# Mutations in a minibinder against a bacterial YCII-related domain-containing protein

The target was a bacterial YCII-related domain-containing protein.

Target sequence: MQYMLLINEDESIYEGDDGAKLMEETLAGHMALAQAWAEKGVAFSGERLKPGSTATTIKWNAGSHTLHDGPFAETHEELGGFYIIDVPSLDEALEWAKQIPVPGKGAVEVRPIWPMEG

Starting binder sequence: MKKPYLKLLRKIEKQIAETEKAIEEAEAAGDSTERNKIKLKVLKKMKKVLQDFYEKSKDKLDDPKAKNVFESVLNIFAMLFDDFLEYFPN

All structures and effects on binding described here were computed, and none was tested experimentally.

## Trial 1: Met79Phe + Leu80Val

With Met79Phe + Leu80Val, the predicted affinity of the binder for the target fell. In the binder's third helix, Met79 had rested against target Glu47 and Arg48, and Leu80 against target Leu27 and His30. The mutant could not be placed reliably on the target, so its contacts offered no explanation. The starting design remained the parent sequence.

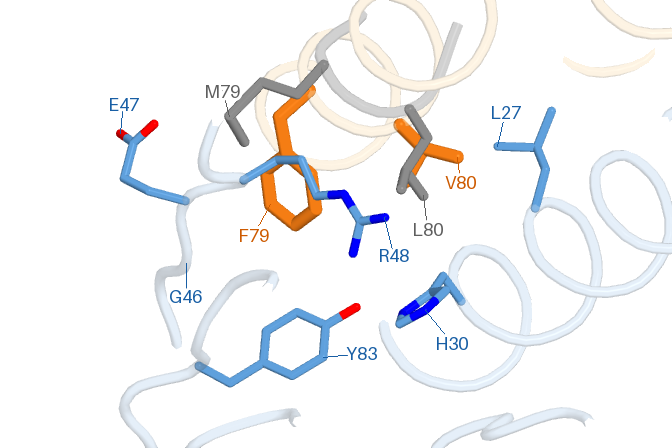
Met79Phe + Leu80Val, with old side chains in gray, new ones in orange, and target Leu27, His30, Glu47, Arg48 and their neighbors in blue. Dashes in these pictures mark polar contacts in a single prediction; the text counts only contacts that most of the models share.

## Trial 2: Phe81Met + Phe88Ser

With Phe81Met + Phe88Ser, modeled binding came out weaker than for the parent sequence, which was retained. Binder Phe81, in the third helix, had only grazed target Leu27, whereas Phe88, in the following loop, had covered target Gly19, Ala20 and Met23. Losing that ring seemed the likelier cost, but neither mutation was tried alone and the new complex was uncertain.

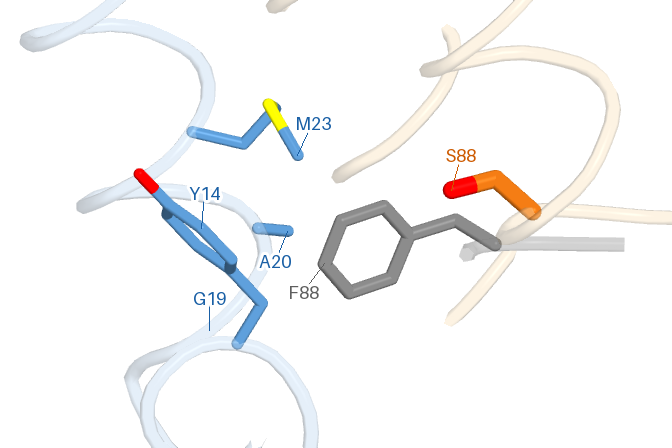
Phe88Ser beside target Tyr14, Gly19, Ala20 and Met23.

## Trial 3: Leu80Val

Leu80Val alone made predicted binding weaker and was dropped. No dependable arrangement emerged, but valine is shorter than leucine and less comfortable in a helix, so it probably failed to fill the space against target Leu27 and His30. This could have accounted for the first trial, leaving the effect of Met79Phe unknown.

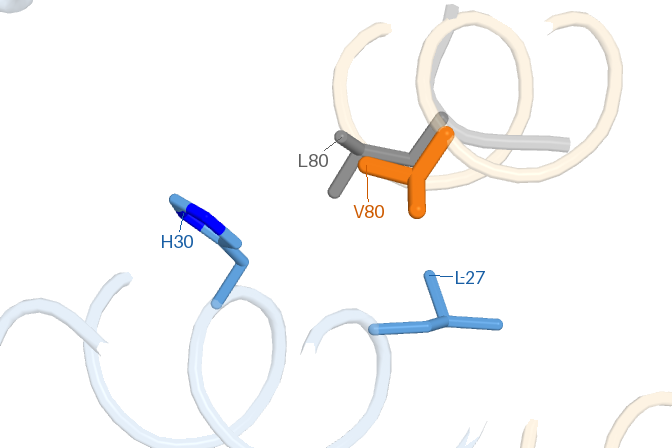
Leu80Val opposite target Leu27 and His30.

## Trial 4: Asn75His

When Asn75His was made in the binder's third helix, predicted binding went up. The asparagine had made no consistent contact, whereas histidine lay against Glu47 on a target strand and hydrogen-bonded to it, a plausible source of the gain.

The binder's second helix also adjusted. Ile38 reached target Ala20 and Lys41 formed a salt bridge with target Glu24, while Lys45 and Met46 stopped packing against that glutamate and Met46 left target Leu27. This variant became the parent sequence.

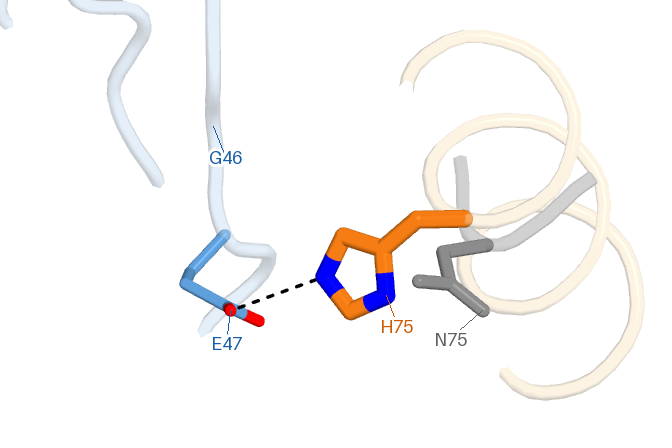
Asn75His alongside target Gly46 and Glu47.

## Trial 5: Leu80Pro

With Leu80Pro, the computed affinity fell sharply, and leucine was kept. It had been nestled against Leu27, His30 and Met31 of the target helix. Proline cannot donate a backbone hydrogen bond, so it probably distorted the binder's third helix as well as removing that packing, although the model was too uncertain to show this.

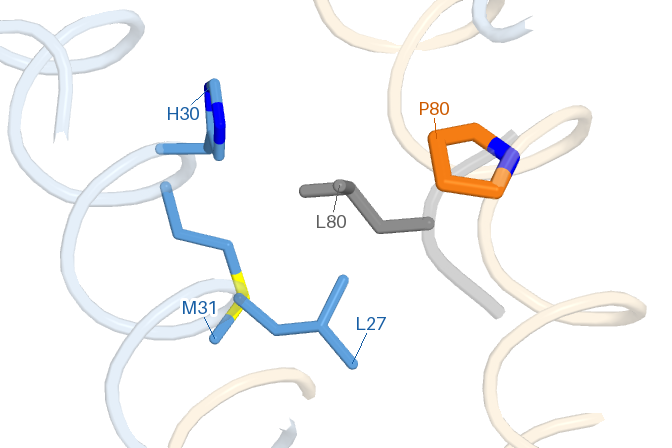
Leu80Pro facing target Leu27, His30 and Met31.

## Trial 6: Phe77Ser

With Phe77Ser, predicted binding came out far weaker than for the parent sequence, and the mutation was discarded. Binder Phe77 had extended from the third helix to target Met31 and Gln35. The mutant gave no trustworthy complex; a small polar serine presumably left the methionine poorly covered.

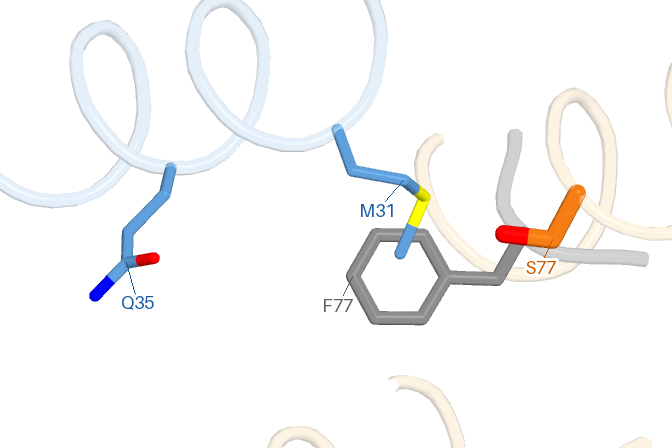
Phe77Ser near target Met31 and Gln35.

## Trial 7: Val73Met + Phe77Glu

Val73Met + Phe77Glu made modeled binding weaker, and neither was kept. In the binder's third helix, Met73 preserved the valine's contacts with target Ala34 and Phe44 and added Gln35, but Glu77 only brushed target Met31. The second helix gained some packing, while binder Ile76 lost target Ala34. A charge in place of the aromatic ring was the likelier problem, given the serine result, though the pair was not separated.

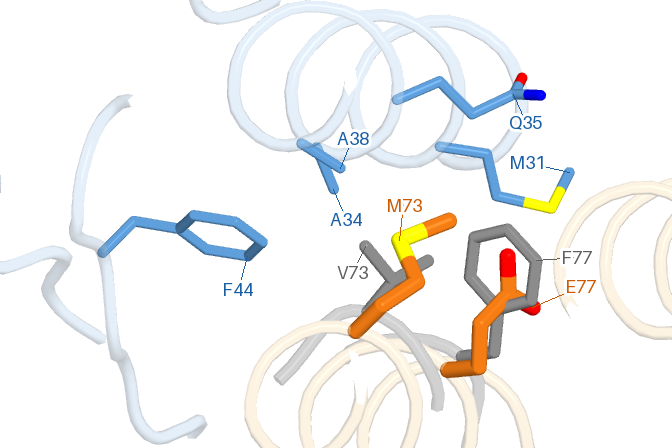
Val73Met + Phe77Glu with target Met31, Ala34, Gln35, Ala38 and Phe44.

## Trial 8: Val69Leu

When Val69Leu was introduced, predicted binding went up substantially. Early in the binder's third helix, valine had reached only target Ala38. Leucine held that contact and extended to target Gly41 and Phe44. Its extra length apparently let it span the corner where the target helix turns into a strand, and its greater helix preference may also have helped. The mutation joined His75 in the parent sequence.

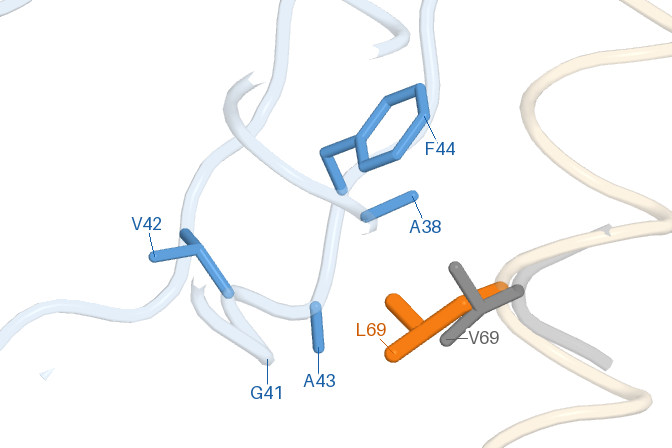
Val69Leu beside target Ala38, Gly41, Val42, Ala43 and Phe44.

## Trial 9: Phe53Ile

With Phe53Ile, the predicted affinity rose, and the mutation was carried forward. Both side chains met target Gln35 from the binder's second helix, so the contact changes lay elsewhere. Binder Lys45, Val49 and Ile76 gained target Met31, Gln35 and Phe44, respectively, while Leu69 lost target Ala38, and Val73 and Ile76 lost target Ala34. The smaller side chain may have let the helices settle more favorably.

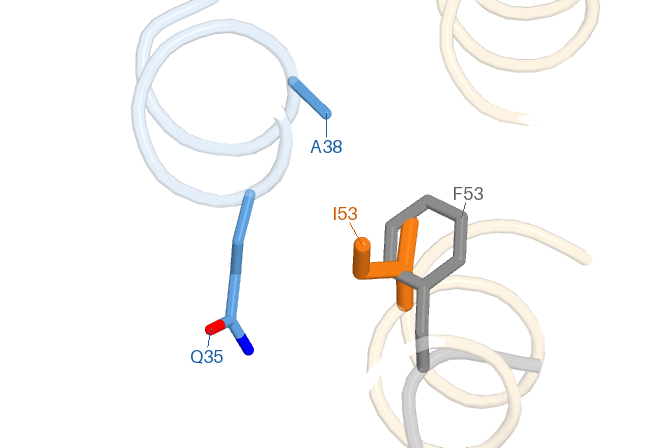
Phe53Ile near target Gln35 and Ala38.

## Trial 10: Lys41Tyr + Phe77Trp

With Lys41Tyr + Phe77Trp, computed binding came out far weaker than for the parent sequence, which stood. Binder Tyr41 still leaned on target Glu24 but could not replace the salt bridge. Binder Trp77 stayed against target Met31 and added a hydrogen bond to its backbone.

Binder Lys45 and Val49 lost their recently gained packing, while Leu69 and Ile76 returned to target Ala38 and Ala34. The missing charge, the bulkier indole or both could have been responsible.

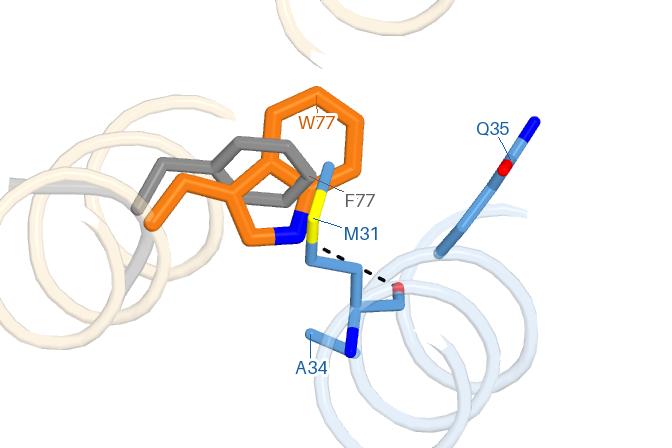
Phe77Trp against target Met31, Ala34 and Gln35.

## Trial 11: Ser72Phe + Met79Tyr

Ser72Phe + Met79Tyr made predicted binding much weaker and was rejected. Both third-helix positions faced the target strand: binder Ser72 had sat against target Phe44 and hydrogen-bonded to its backbone, and binder Met79 had run along target Gly46, Glu47 and Arg48. Aromatic rings may have crowded this close approach, but with no reliable structure or single mutants, neither could be singled out.

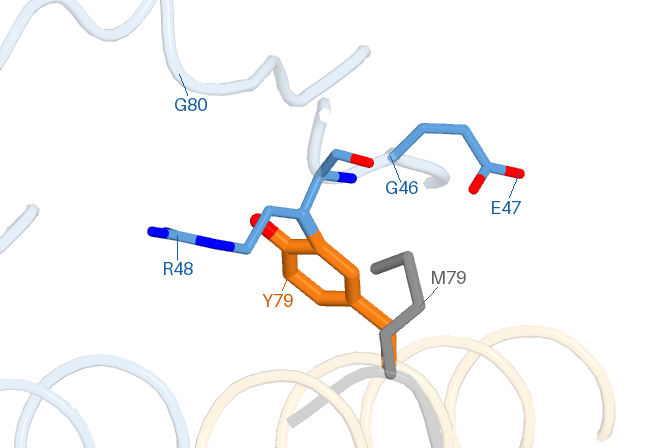
Met79Tyr with target Gly46, Glu47, Arg48 and Gly80.

## Trial 12: Lys45Leu

When Lys45Leu was made in the binder's second helix, predicted binding stayed roughly put. Leucine retained the lysine's contact with target Met31 and added Ala28, but the extra packing brought no evident benefit. The parent sequence kept lysine.

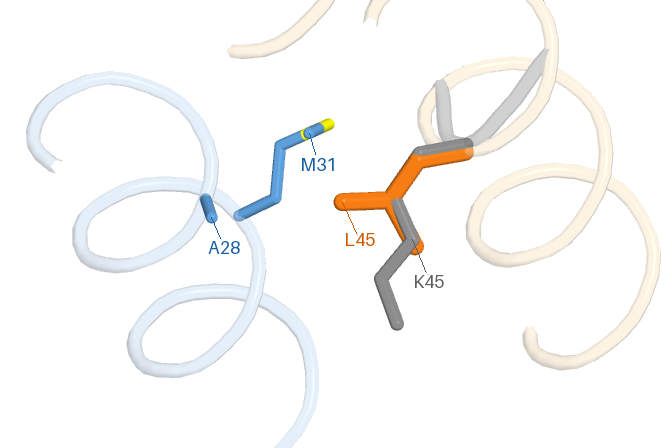
Lys45Leu opposite target Ala28 and Met31.

## Trial 13: Ile53Val

With Ile53Val, the modeled affinity stayed about where it was, and isoleucine remained. Valine still reached target Gln35, and binder Ile76 regained target Ala34. Either compact, branched side chain seemed adequate here, consistent with the original phenylalanine being larger than the site favored.

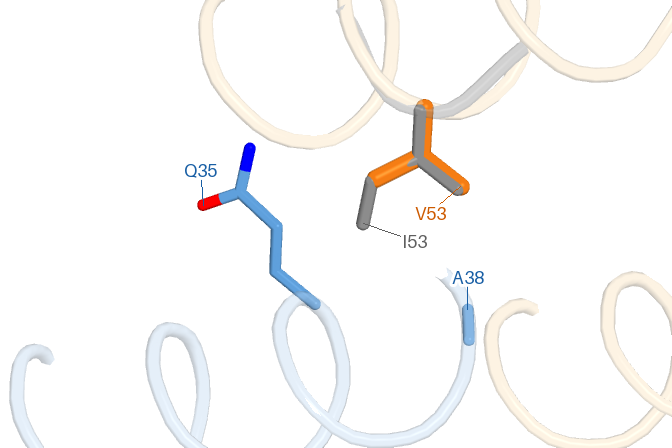
Ile53Val beside target Gln35 and Ala38.

## Trial 14: Glu86Asn

With Glu86Asn, predicted binding came out about equal to that of the parent sequence, which kept glutamate. Near the end of the binder's third helix, Glu86 had only skimmed target Lys50, and asparagine found no regular partner. There was apparently little to lose in this background.

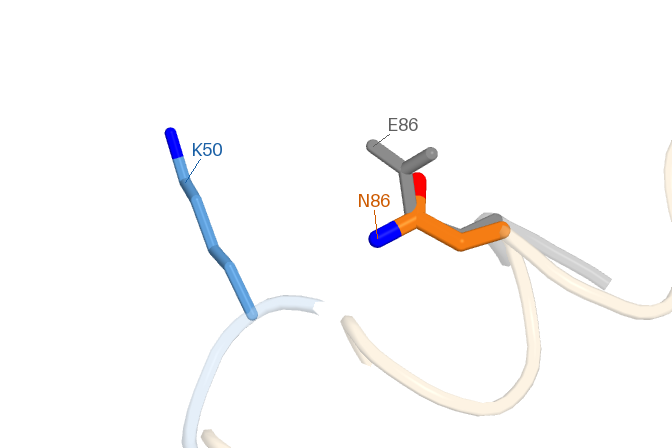
Glu86Asn near target Lys50.

## Trial 15: Tyr87Trp

Tyr87Trp made no appreciable difference to computed binding and was not adopted. At the end of the binder's third helix, tyrosine had contacted target Tyr14, Gly19, Ala20 and Met23, hydrogen-bonding to the backbone of all but the methionine. Tryptophan gave up those bonds and lay against target Tyr14, Glu15 and Met23, while binder Phe84 also reached Met23. The new packing may have offset the lost polar contacts.

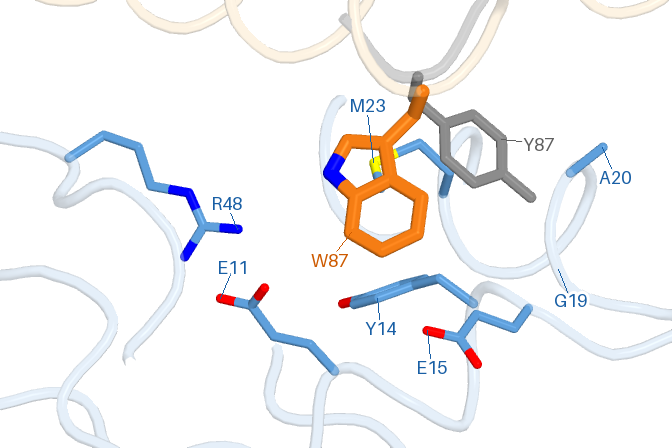
Tyr87Trp among target residues including Tyr14, Glu15, Gly19, Ala20 and Met23.

## Trial 16: Asp83Met + Phe84Leu

When Asp83Met + Phe84Leu was introduced into the third helix, predicted binding went up. Binder Asp83 had formed a salt bridge with target Arg48. Methionine stayed against that arginine and also reached target Met23 and Leu27, while binder Glu86 took over the salt bridge. Binder Leu84 preserved the phenylalanine's contact with target Leu27, which binder Val42 now touched too.

The pair seemed to improve hydrophobic coverage without leaving the arginine unpaired, though neither mutation could be credited alone. Both entered the parent sequence.

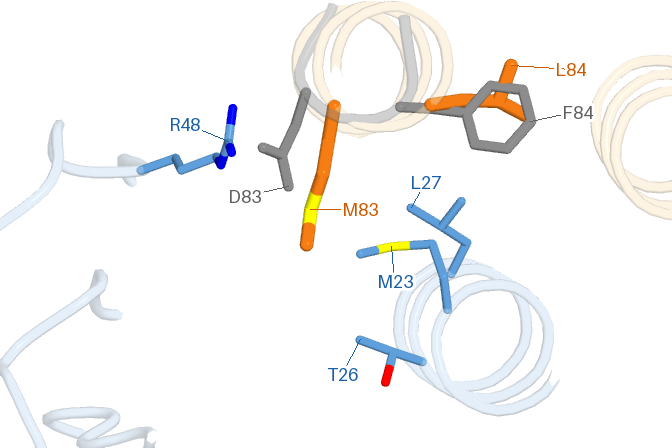
Asp83Met + Phe84Leu with target Met23, Thr26, Leu27 and Arg48.

## Trial 17: Arg35Leu + Lys41Arg

With Arg35Leu + Lys41Arg, the predicted affinity stayed essentially where it was, so the parent sequence was unchanged. In the binder's second helix, position 35 hardly reached target Ala20 with either side chain. Binder Arg41 lost the lysine's packing against target Glu24 but preserved the salt bridge, suggesting that the charge was the more useful feature.

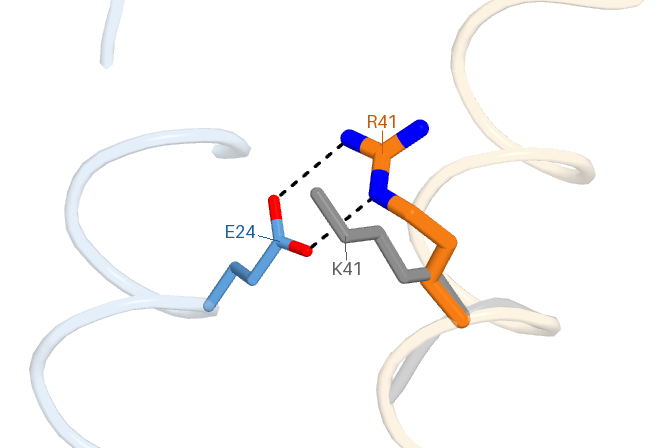
Lys41Arg facing target Glu24.

## The design with Phe53Ile + Val69Leu + Asn75His + Asp83Met + Phe84Leu

The best design of the series was the one from trial 16. It had a confidently modeled interface and was predicted to bind far better than the starting design.

Final binder sequence: MKKPYLKLLRKIEKQIAETEKAIEEAEAAGDSTERNKIKLKVLKKMKKVLQDIYEKSKDKLDDPKAKNLFESVLHIFAMLFDMLLEYFPN

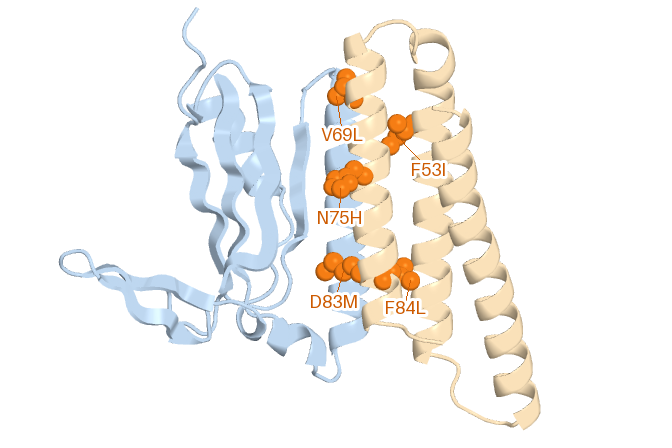
The whole final complex, with the target in pale blue, the binder in pale orange and side chains that differ from the start as orange spheres.

## What the target wanted from a binder

Along the target helix, the predictions favored hydrophobic side chains of fitting size: binder Phe77 on target Met31, Leu80 against target Leu27, His30 and Met31, and Met83 together with Leu84 around target Leu27. Leucine at binder position 69, long enough to reach target Gly41 and Phe44, gave the largest predicted gain, while compact isoleucine or valine suited position 53 beside target Gln35.

Along the target strand, the favored binder combined packing by Val73, Ile76 and Met79 with hydrogen bonds from a small Ser72 and from His75. Around the edges, it had salt bridges from binder Lys41 to target Glu24, from Lys56 to target Glu39 and from Glu86 to target Arg48, and its aromatic Tyr87 and Phe88 covered the start of the target helix. Arginine at binder position 41, leucine at 45 and tryptophan at 87 were tolerated without predicted benefit.

The predictions argued most directly against valine or proline at binder position 80 and serine at 77. Less certainly, because the mutations came in pairs, they also disfavored glutamate or tryptophan at 77, aromatic bulk at 72 and 79, and removing the charge at 41 or the ring at 88.